Target, a DNA-binding HxlR family transcriptional regulator from Bacteroidota (possibly a single domain of it): MDLVEPISHQACTGMLTAVGDSLYVIGGKWKLRVIVALRGGNKRFNEIQRTLDGISARVLSSELKELEMNGFVKRIVHTQSPVVVEYQITDYAGTLNEVLQALAEWGTQHRDKIRRER

Starting design, a 92-residue minibinder: SSEEVRERRRAIQRLILELARAREQGEDPERIRSLASEIERRFLDLGEDSGDLETAYTAFQSLGDFYIAFMGDPDKADAAFDRAGDVLDRLQ

Folding the sequences together gives this model.
């Protein structure tokens, strides 16, 4: 009598690791929304802040530093008069296009479900 | 005058370039603090006593940018952006 082998633990662990790595880099309330805000063009810090309504300068500063460190955003300093600092998405941020599309599609479907129930 | 405002802005620009150079070269922390304090003071002066709301707005926005980009001080940046917003409300 042969026992059915349990489902591979390695497959579950692989998924947990990959999702964990993704969330480590792009997770949280704001990082992907910052990227979306910058897809419309370069913005100054307070323009991003206004676009994302409700984000504090402390949080946005931290999110931008992490996005810069991971190669999704670059800071552009214009030292002409007056001094202007802008933020720009990089080409590497393009690797997130399918992720953003999937999140937007799921988010829309979830919002529609909630509206039907409320 | 507009020429006076432009010269004040150029003076700030030169100080910011000097600060950036000093930090890159690992110069004395006291000099870096002194340059940063002078830049802060000049932005505040430009925002407070220019006599022109558009100049004040731009000065406080640039001060906020300075705090973020060169000082890593989001609390002071937020205060500067709030002052820019107050000026903007008066322009409307």
């Amino acid at each position: 009598m042969d026992l059915v082998e349990p489902i591979s633990h390695q497959a579950c662990t692989g998924m947990l690791t990959a999702v964990g790595d993704s969330l480590y880099v792009i997770g949280g309330k704001w990082k992907l929304r910052v990227i979306v805000a910058l897809r419309g063009g370069n913005k100054r810090f307070n323009e991003i802040q206004r676009t994302l309504d409700g984000i504090s300068a402390r949080v946005l500063s931290s999110e931008l530093k992490e996005l810069e460190m991971n190669g999704f955003v670059k800071r552009i300093v214009h030292t002409q008069s007056p001094v202007v600092v802008e933020y720009q998405i990089t080409d590497y941020a393009g690797t997130l296009n399918e992720v953003l599309q999937a999140l937007a599609e799921w988010g829309t479907q979830h919002r529609d479900k909630i509206r039907r129930e409320r | 005058s507009s020429e006076e405002v432009r010269e004040r802005r150029r003076a700030i620009q030169r100080l910011i370039l000097e600060l950036a150079r000093a930090r890159e070269q690992g110069e004395d922390p006291e000099r870096i603090r002194s340059l940063a304090s002078e830049i802060e003071r000049r932005f505040l002066d430009l925002g407070e006593d220019s006599g022109d709301l558009e100049t004040a707005y731009t000065a406080f926005q640039s001060l906020g940018d300075f705090y973020i980009a060169f000082m890593g001080d989001p609390d002071k940046a937020d205060a500067a952006f709030d002052r820019a917003g107050d000026v903007l409300d008066r322009l409307q």

The site spanned helical target residues F45, N46, A57 and R58, strand residues R75, V77 and V85, and loop residues R44 and T79 to V83. Binder helix 1 lay against the T79 loop, helix 3 ran along that loop and the strands, and helix 4 faced the target helices. All structures and binding outcomes here were computed, and none was measured. Residues belong to the binder unless labelled as the target's.

## Step 1: G85Y

For G85Y, the predicted verdict on binding was favorable relative to the starting design. Glycine on helix 4 had made no steady target contact, whereas tyrosine hydrogen-bonded to target N46 and packed against target N46 and R50. A broad ring with a polar tip probably suited these exposed polar side chains. The mutation was kept.

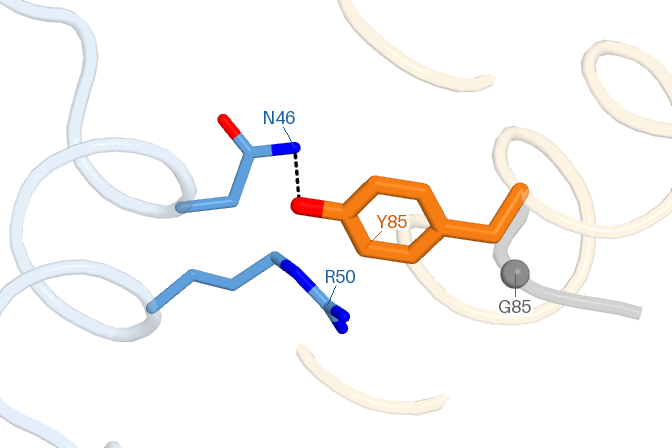
G85Y beside target N46 and R50, with the old side chain in gray, the new one in orange and target residues in blue. These views use one predicted model apiece and draw its polar contacts as dashes; a bond that most other predictions lack is treated as absent in the text.

## Step 2: I68H

I68H merited a look because it severely impaired predicted binding. Isoleucine on helix 3 had packed against target F45; with histidine, no reliable complex could be modelled. A polar ring may have fitted this hydrophobic contact poorly.

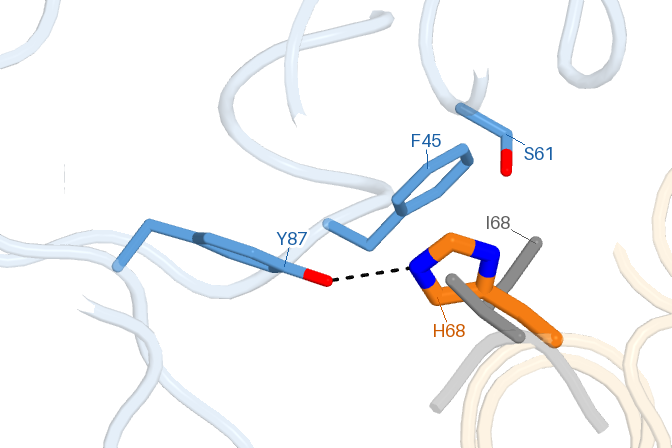
I68H with target F45, S61 and Y87.

## Step 3: S62E

The binder was changed by S62E, and a large impairment of predicted binding followed. Serine on helix 3 had touched target V83 and hydrogen-bonded to its backbone. The variant had no dependable placement, possibly because a carboxylate is costly to bury against valine and backbone carbonyls.

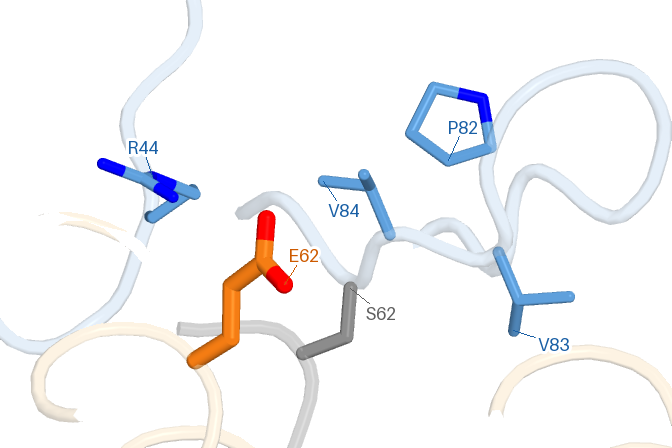
S62E with target R44, P82, V83 and V84.

## Step 4: G72D

The G72D mutation greatly boosted predicted affinity. This loop glycine had no lasting target contact, but aspartate formed a salt bridge with target K65, and Y85 gained a hydrogen bond to the backbone of target N46. The charge pairing apparently outweighed losses at target R75, S81 and V83. The best design so far now carried G85Y+G72D.

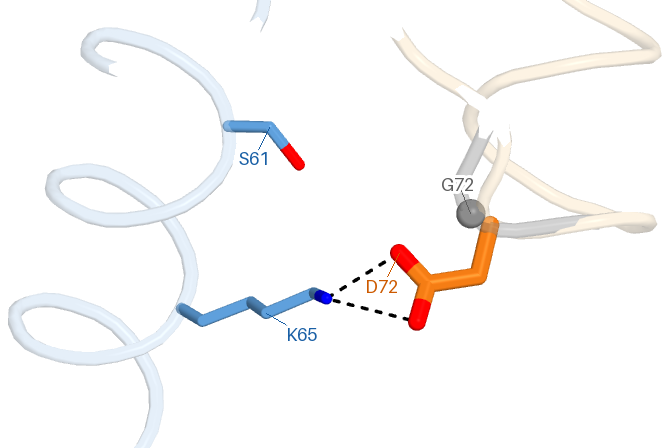
G72D with target S61 and K65.

## Step 5: L17Q

The L17Q change hurt predicted binding. Glutamine on helix 1 preserved leucine's packing against target T79 and added a hydrogen bond to its backbone. However, Q13 lost its own bond to that backbone, and Y85 lost its bond to the backbone of target N46. In this setting, the new bond seemed merely to replace an existing one.

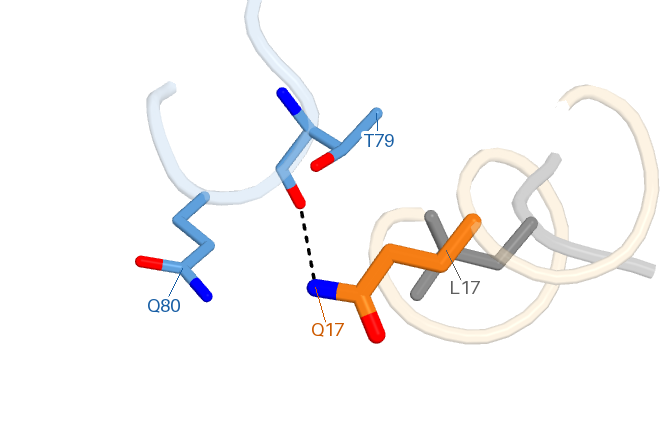
L17Q with target T79 and Q80.

## Step 6: S62W

Adding S62W was expected to leave binding about the same. Serine's hydrogen bond to the backbone of target V83 gave way to one with the backbone of target S81, and the indole covered target S81, P82 and V83. Meanwhile, L17 left target T79 and Q61 left target R44. Gains and losses may have cancelled, and the mutation was not retained at this step.

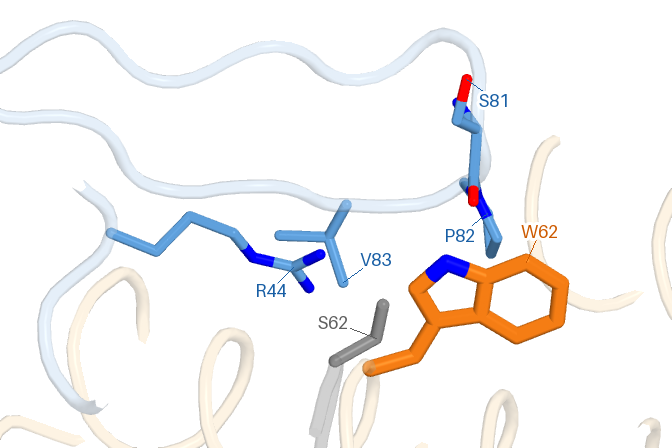
S62W with target R44, S81, P82 and V83.

## Step 7: F43M+A69L+F81L

For F43M+A69L+F81L, the computed verdict was strongly unfavorable. F43 on helix 2 had rested on target P82 and V83, A69 on target V85, and F81 on target F45 and N46. The variant could not be placed reliably. Lost aromatic surface or crowding at position 69 could have been responsible, but the effects were not separable.

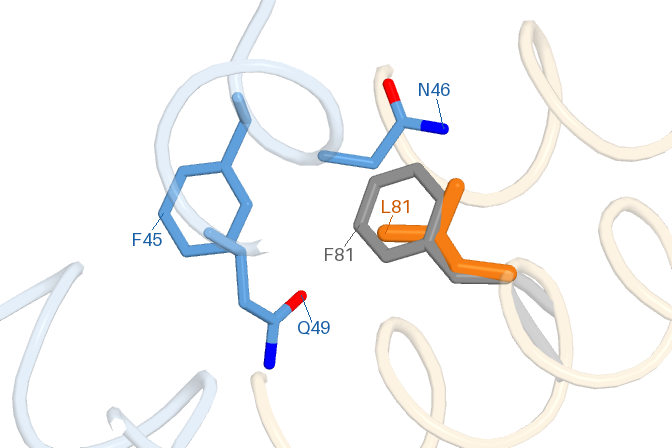
F81L near target F45, N46 and Q49, with the variant laid onto the earlier design's pose.

## Step 8: Q61M

Q61M was of interest because it impaired predicted binding. Glutamine on helix 3 had hydrogen-bonded to target R44 and N46, whereas methionine only packed against target N46. D78 also lost contact with target Q49 and A57. A similar length evidently did not make up for the missing amide.

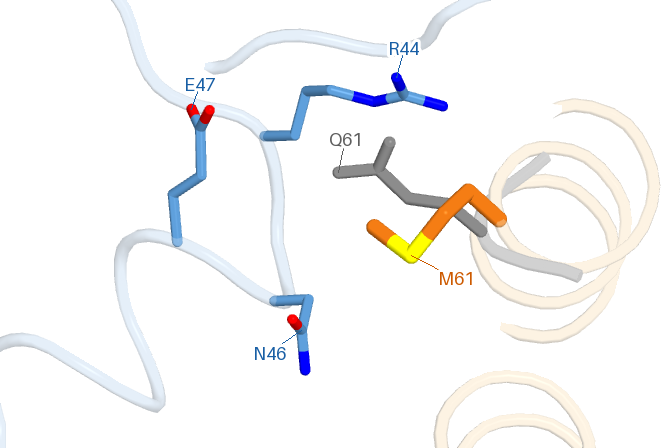
Q61M with target R44, N46 and E47.

## Step 9: Q61Y+D65S+Y85F

Changing the binder by Q61Y+D65S+Y85F led to an impairment of predicted binding. Y61 still hydrogen-bonded to target N46, but no longer to target R44. S65 gave up aspartate's salt bridge with target R44 and bonded to the backbone of target V83 instead of V85. F85 kept its packing but, lacking a hydroxyl, made no hydrogen bond to target N46. The thinner polar network was a plausible cause, though no single mutation could be blamed.

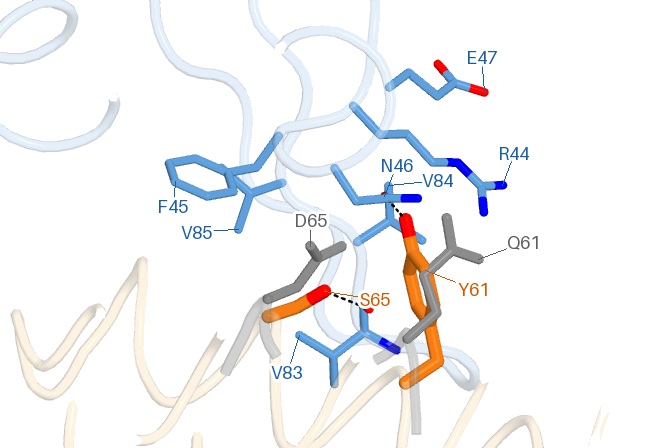
D65S and Q61Y with target R44, F45, N46, E47, V83, V84 and V85.

## Step 10: Q13L+D65S+A69V

The Q13L+D65S+A69V mutations badly compromised predicted affinity. L13 on helix 1 still touched target T79 and Q80 but lost glutamine's bond to the target backbone. S65 only packed against target V85, without the salt bridge or backbone bond. V69 added contact with target R75, while F70 left target V77. Together, the mutations traded polar anchors for packing, apparently a poor exchange.

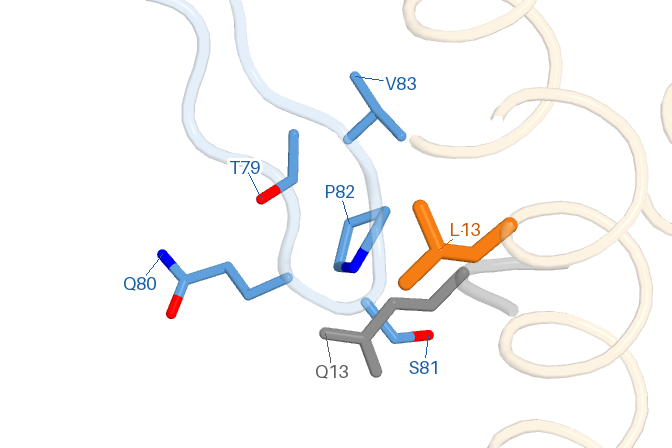
Q13L with target T79, Q80, S81, P82 and V83.

## Step 11: I68A+A69L+D78E

The I68A+A69L+D78E change hurt predicted binding severely, leaving no credible complex. I68 and A69 had contacted target F45 and V85, respectively, and D78 had hydrogen-bonded to target Q49. Shrinking one hydrophobic residue, enlarging its neighbor and lengthening the acid could each have disturbed the fit. A69L was shared with step 7 but was never tested alone.

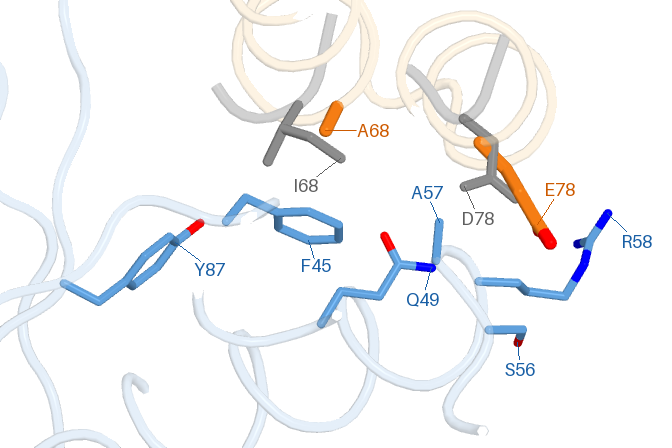
D78E and I68A with target F45, Q49, S56, A57, R58 and Y87.

## Step 12: F70K

Adding F70K was expected to make binding much weaker. Phenylalanine on helix 3 had packed against target V77, whereas lysine found no stable partner. Packing of Q13 and L17 against target T79 also disappeared. The ring probably supplied a hydrophobic surface that a flexible, charged chain could not replace.

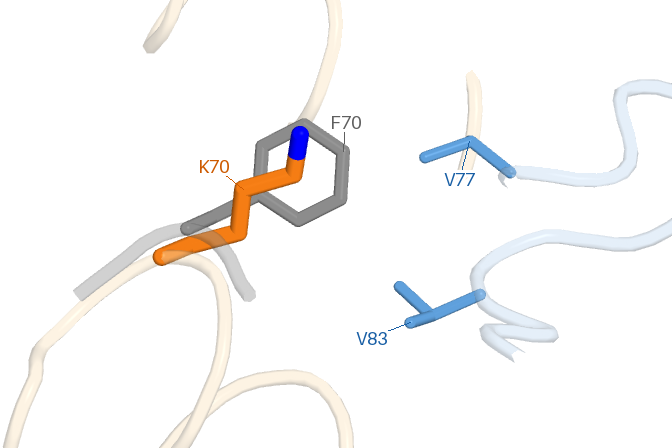
F70K with target V77 and V83.

## Step 13: D78L

For D78L, the predicted verdict was strongly unfavorable. Aspartate on helix 4 had hydrogen-bonded to target Q49 and packed against target A57; leucine only grazed them. Further along the helix, Y85 stopped hydrogen-bonding to target N46, suggesting that the aspartate helped seat helix 4.

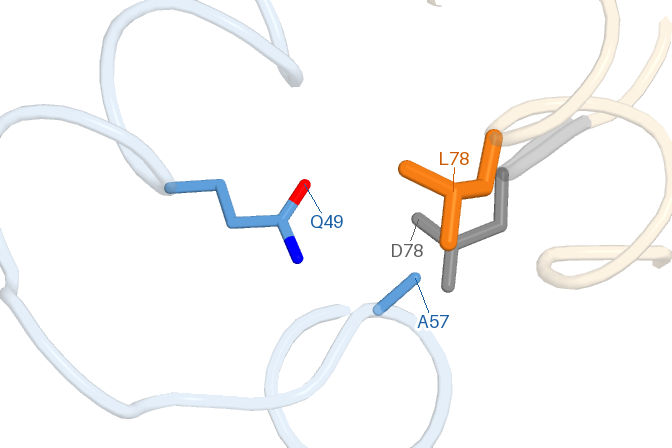
D78L with target Q49 and A57.

## Step 14: D78F

D78F deserved attention because it impaired predicted binding, though less than D78L. The ring retained packing against target A57, and P74 gained contact with target S61, but the hydrogen bond to target Q49 was gone. Better packing may have softened the loss of the polar group.

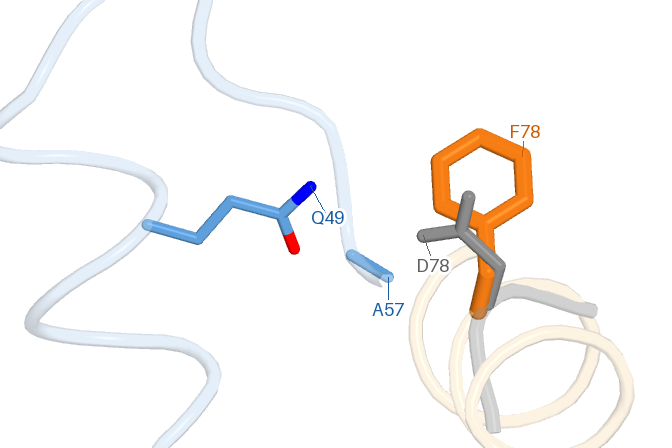
D78F with target Q49 and A57.

## Step 15: I16V+L17Q+S62W

The binder was changed by I16V+L17Q+S62W, and an enhancement of predicted binding followed. V16 packed against target T79, where isoleucine had touched target V83. Q17 again took over from Q13 in bonding to the backbone of target T79, and W62 again covered target S81 to V83. I68 gained packing against target V85 and a backbone hydrogen bond to target R75, while Q61 lost its bond to target R44.

Alone, L17Q had been unfavorable and S62W neutral. The smaller valine may have let both settle around the target loop, but I16V was not tested separately. All three mutations were carried forward.

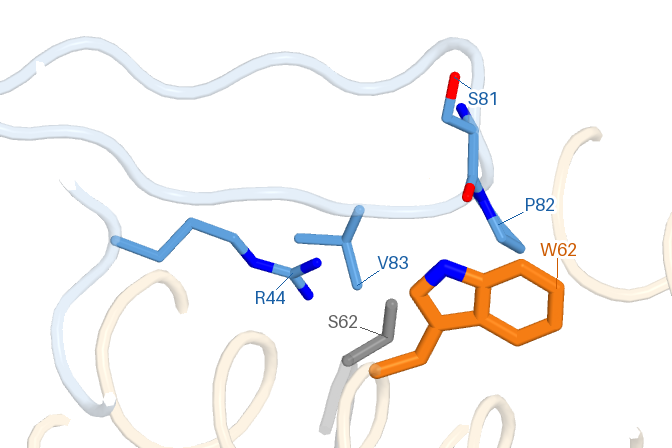
S62W with target R44, S81, P82 and V83.

## Step 16: I68Y

The I68Y mutation sharply compromised predicted affinity. Isoleucine had packed against target F45 and V85, and no trustworthy complex emerged with tyrosine. Together with I68H, this suggested a snug hydrophobic space that did not accept rings bearing polar groups.

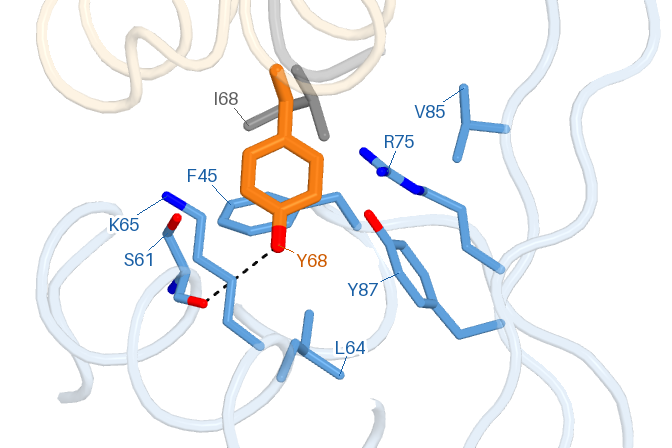
I68Y with target F45, S61, L64, K65, R75, V85 and Y87.

## Step 17: W62G+F66V+F81L

The W62G+F66V+F81L change greatly hurt predicted binding. Glycine lost tryptophan's contacts with the target loop, V66 lost phenylalanine's marginal contact with target V83, and L81 still packed against target F45 and N46. The binder shifted, with R9 and I12 leaving target P82. Removing so much aromatic bulk probably reshaped the binding face, although individual contributions were unresolved.

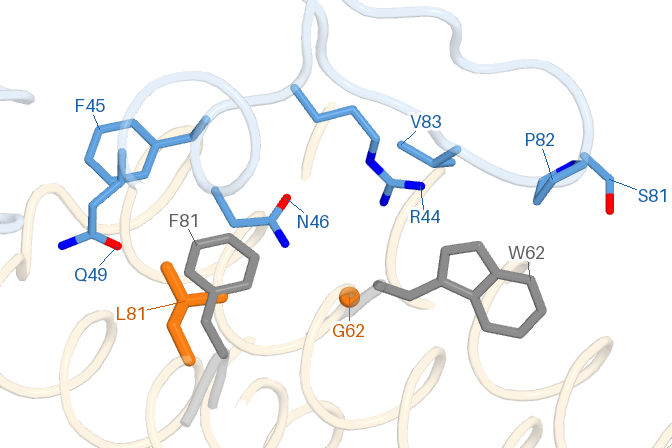
F81L and W62G with target R44, F45, N46, Q49, S81, P82 and V83.

## Final design

The best design overall came from step 15 and carried I16V+L17Q+S62W+G72D+G85Y. It had a confidently modelled interface and was predicted to bind far better than the starting design.

Final sequence: SSEEVRERRRAIQRLVQELARAREQGEDPERIRSLASEIERRFLDLGEDSGDLETAYTAFQWLGDFYIAFMDDPDKADAAFDRAYDVLDRLQ

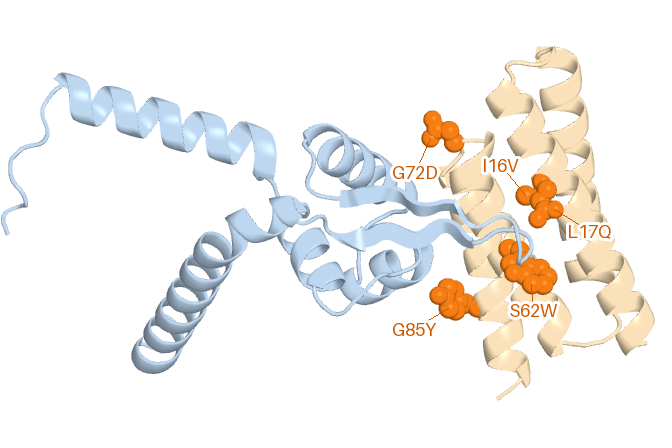
The final complex, with the target in pale blue, the binder in pale orange and side chains that differ from the start as orange spheres.

## What the target favors

The predictions favored a hydrophobic center: a branched aliphatic residue at 68 against target F45 and V85, and an aromatic ring at 70 against target V77. A69, F43 and F81 also lined this face, but were changed only in combinations, so the case for keeping them was less direct.

Around that center, they favored matched polar groups: an acid at 72 for target K65, aspartate at 78 for target Q49, and tyrosine at 85 for target N46 and R50. In the final model, D65 also paired with target R44, and D75 with target R58. Glutamine was preferred to methionine at 61, although it made no steady contact in that model. The target loop from T79 to V83 was best served by V16, Q17 and W62 as a set, with Q13 bonding to the backbone of target Q80.

The predictions argued against histidine or tyrosine at 68, glutamate at 62, lysine at 70, and nonpolar replacements at 61 or 78. Combinations that enlarged A69 or removed the D65 carboxylate also fared poorly.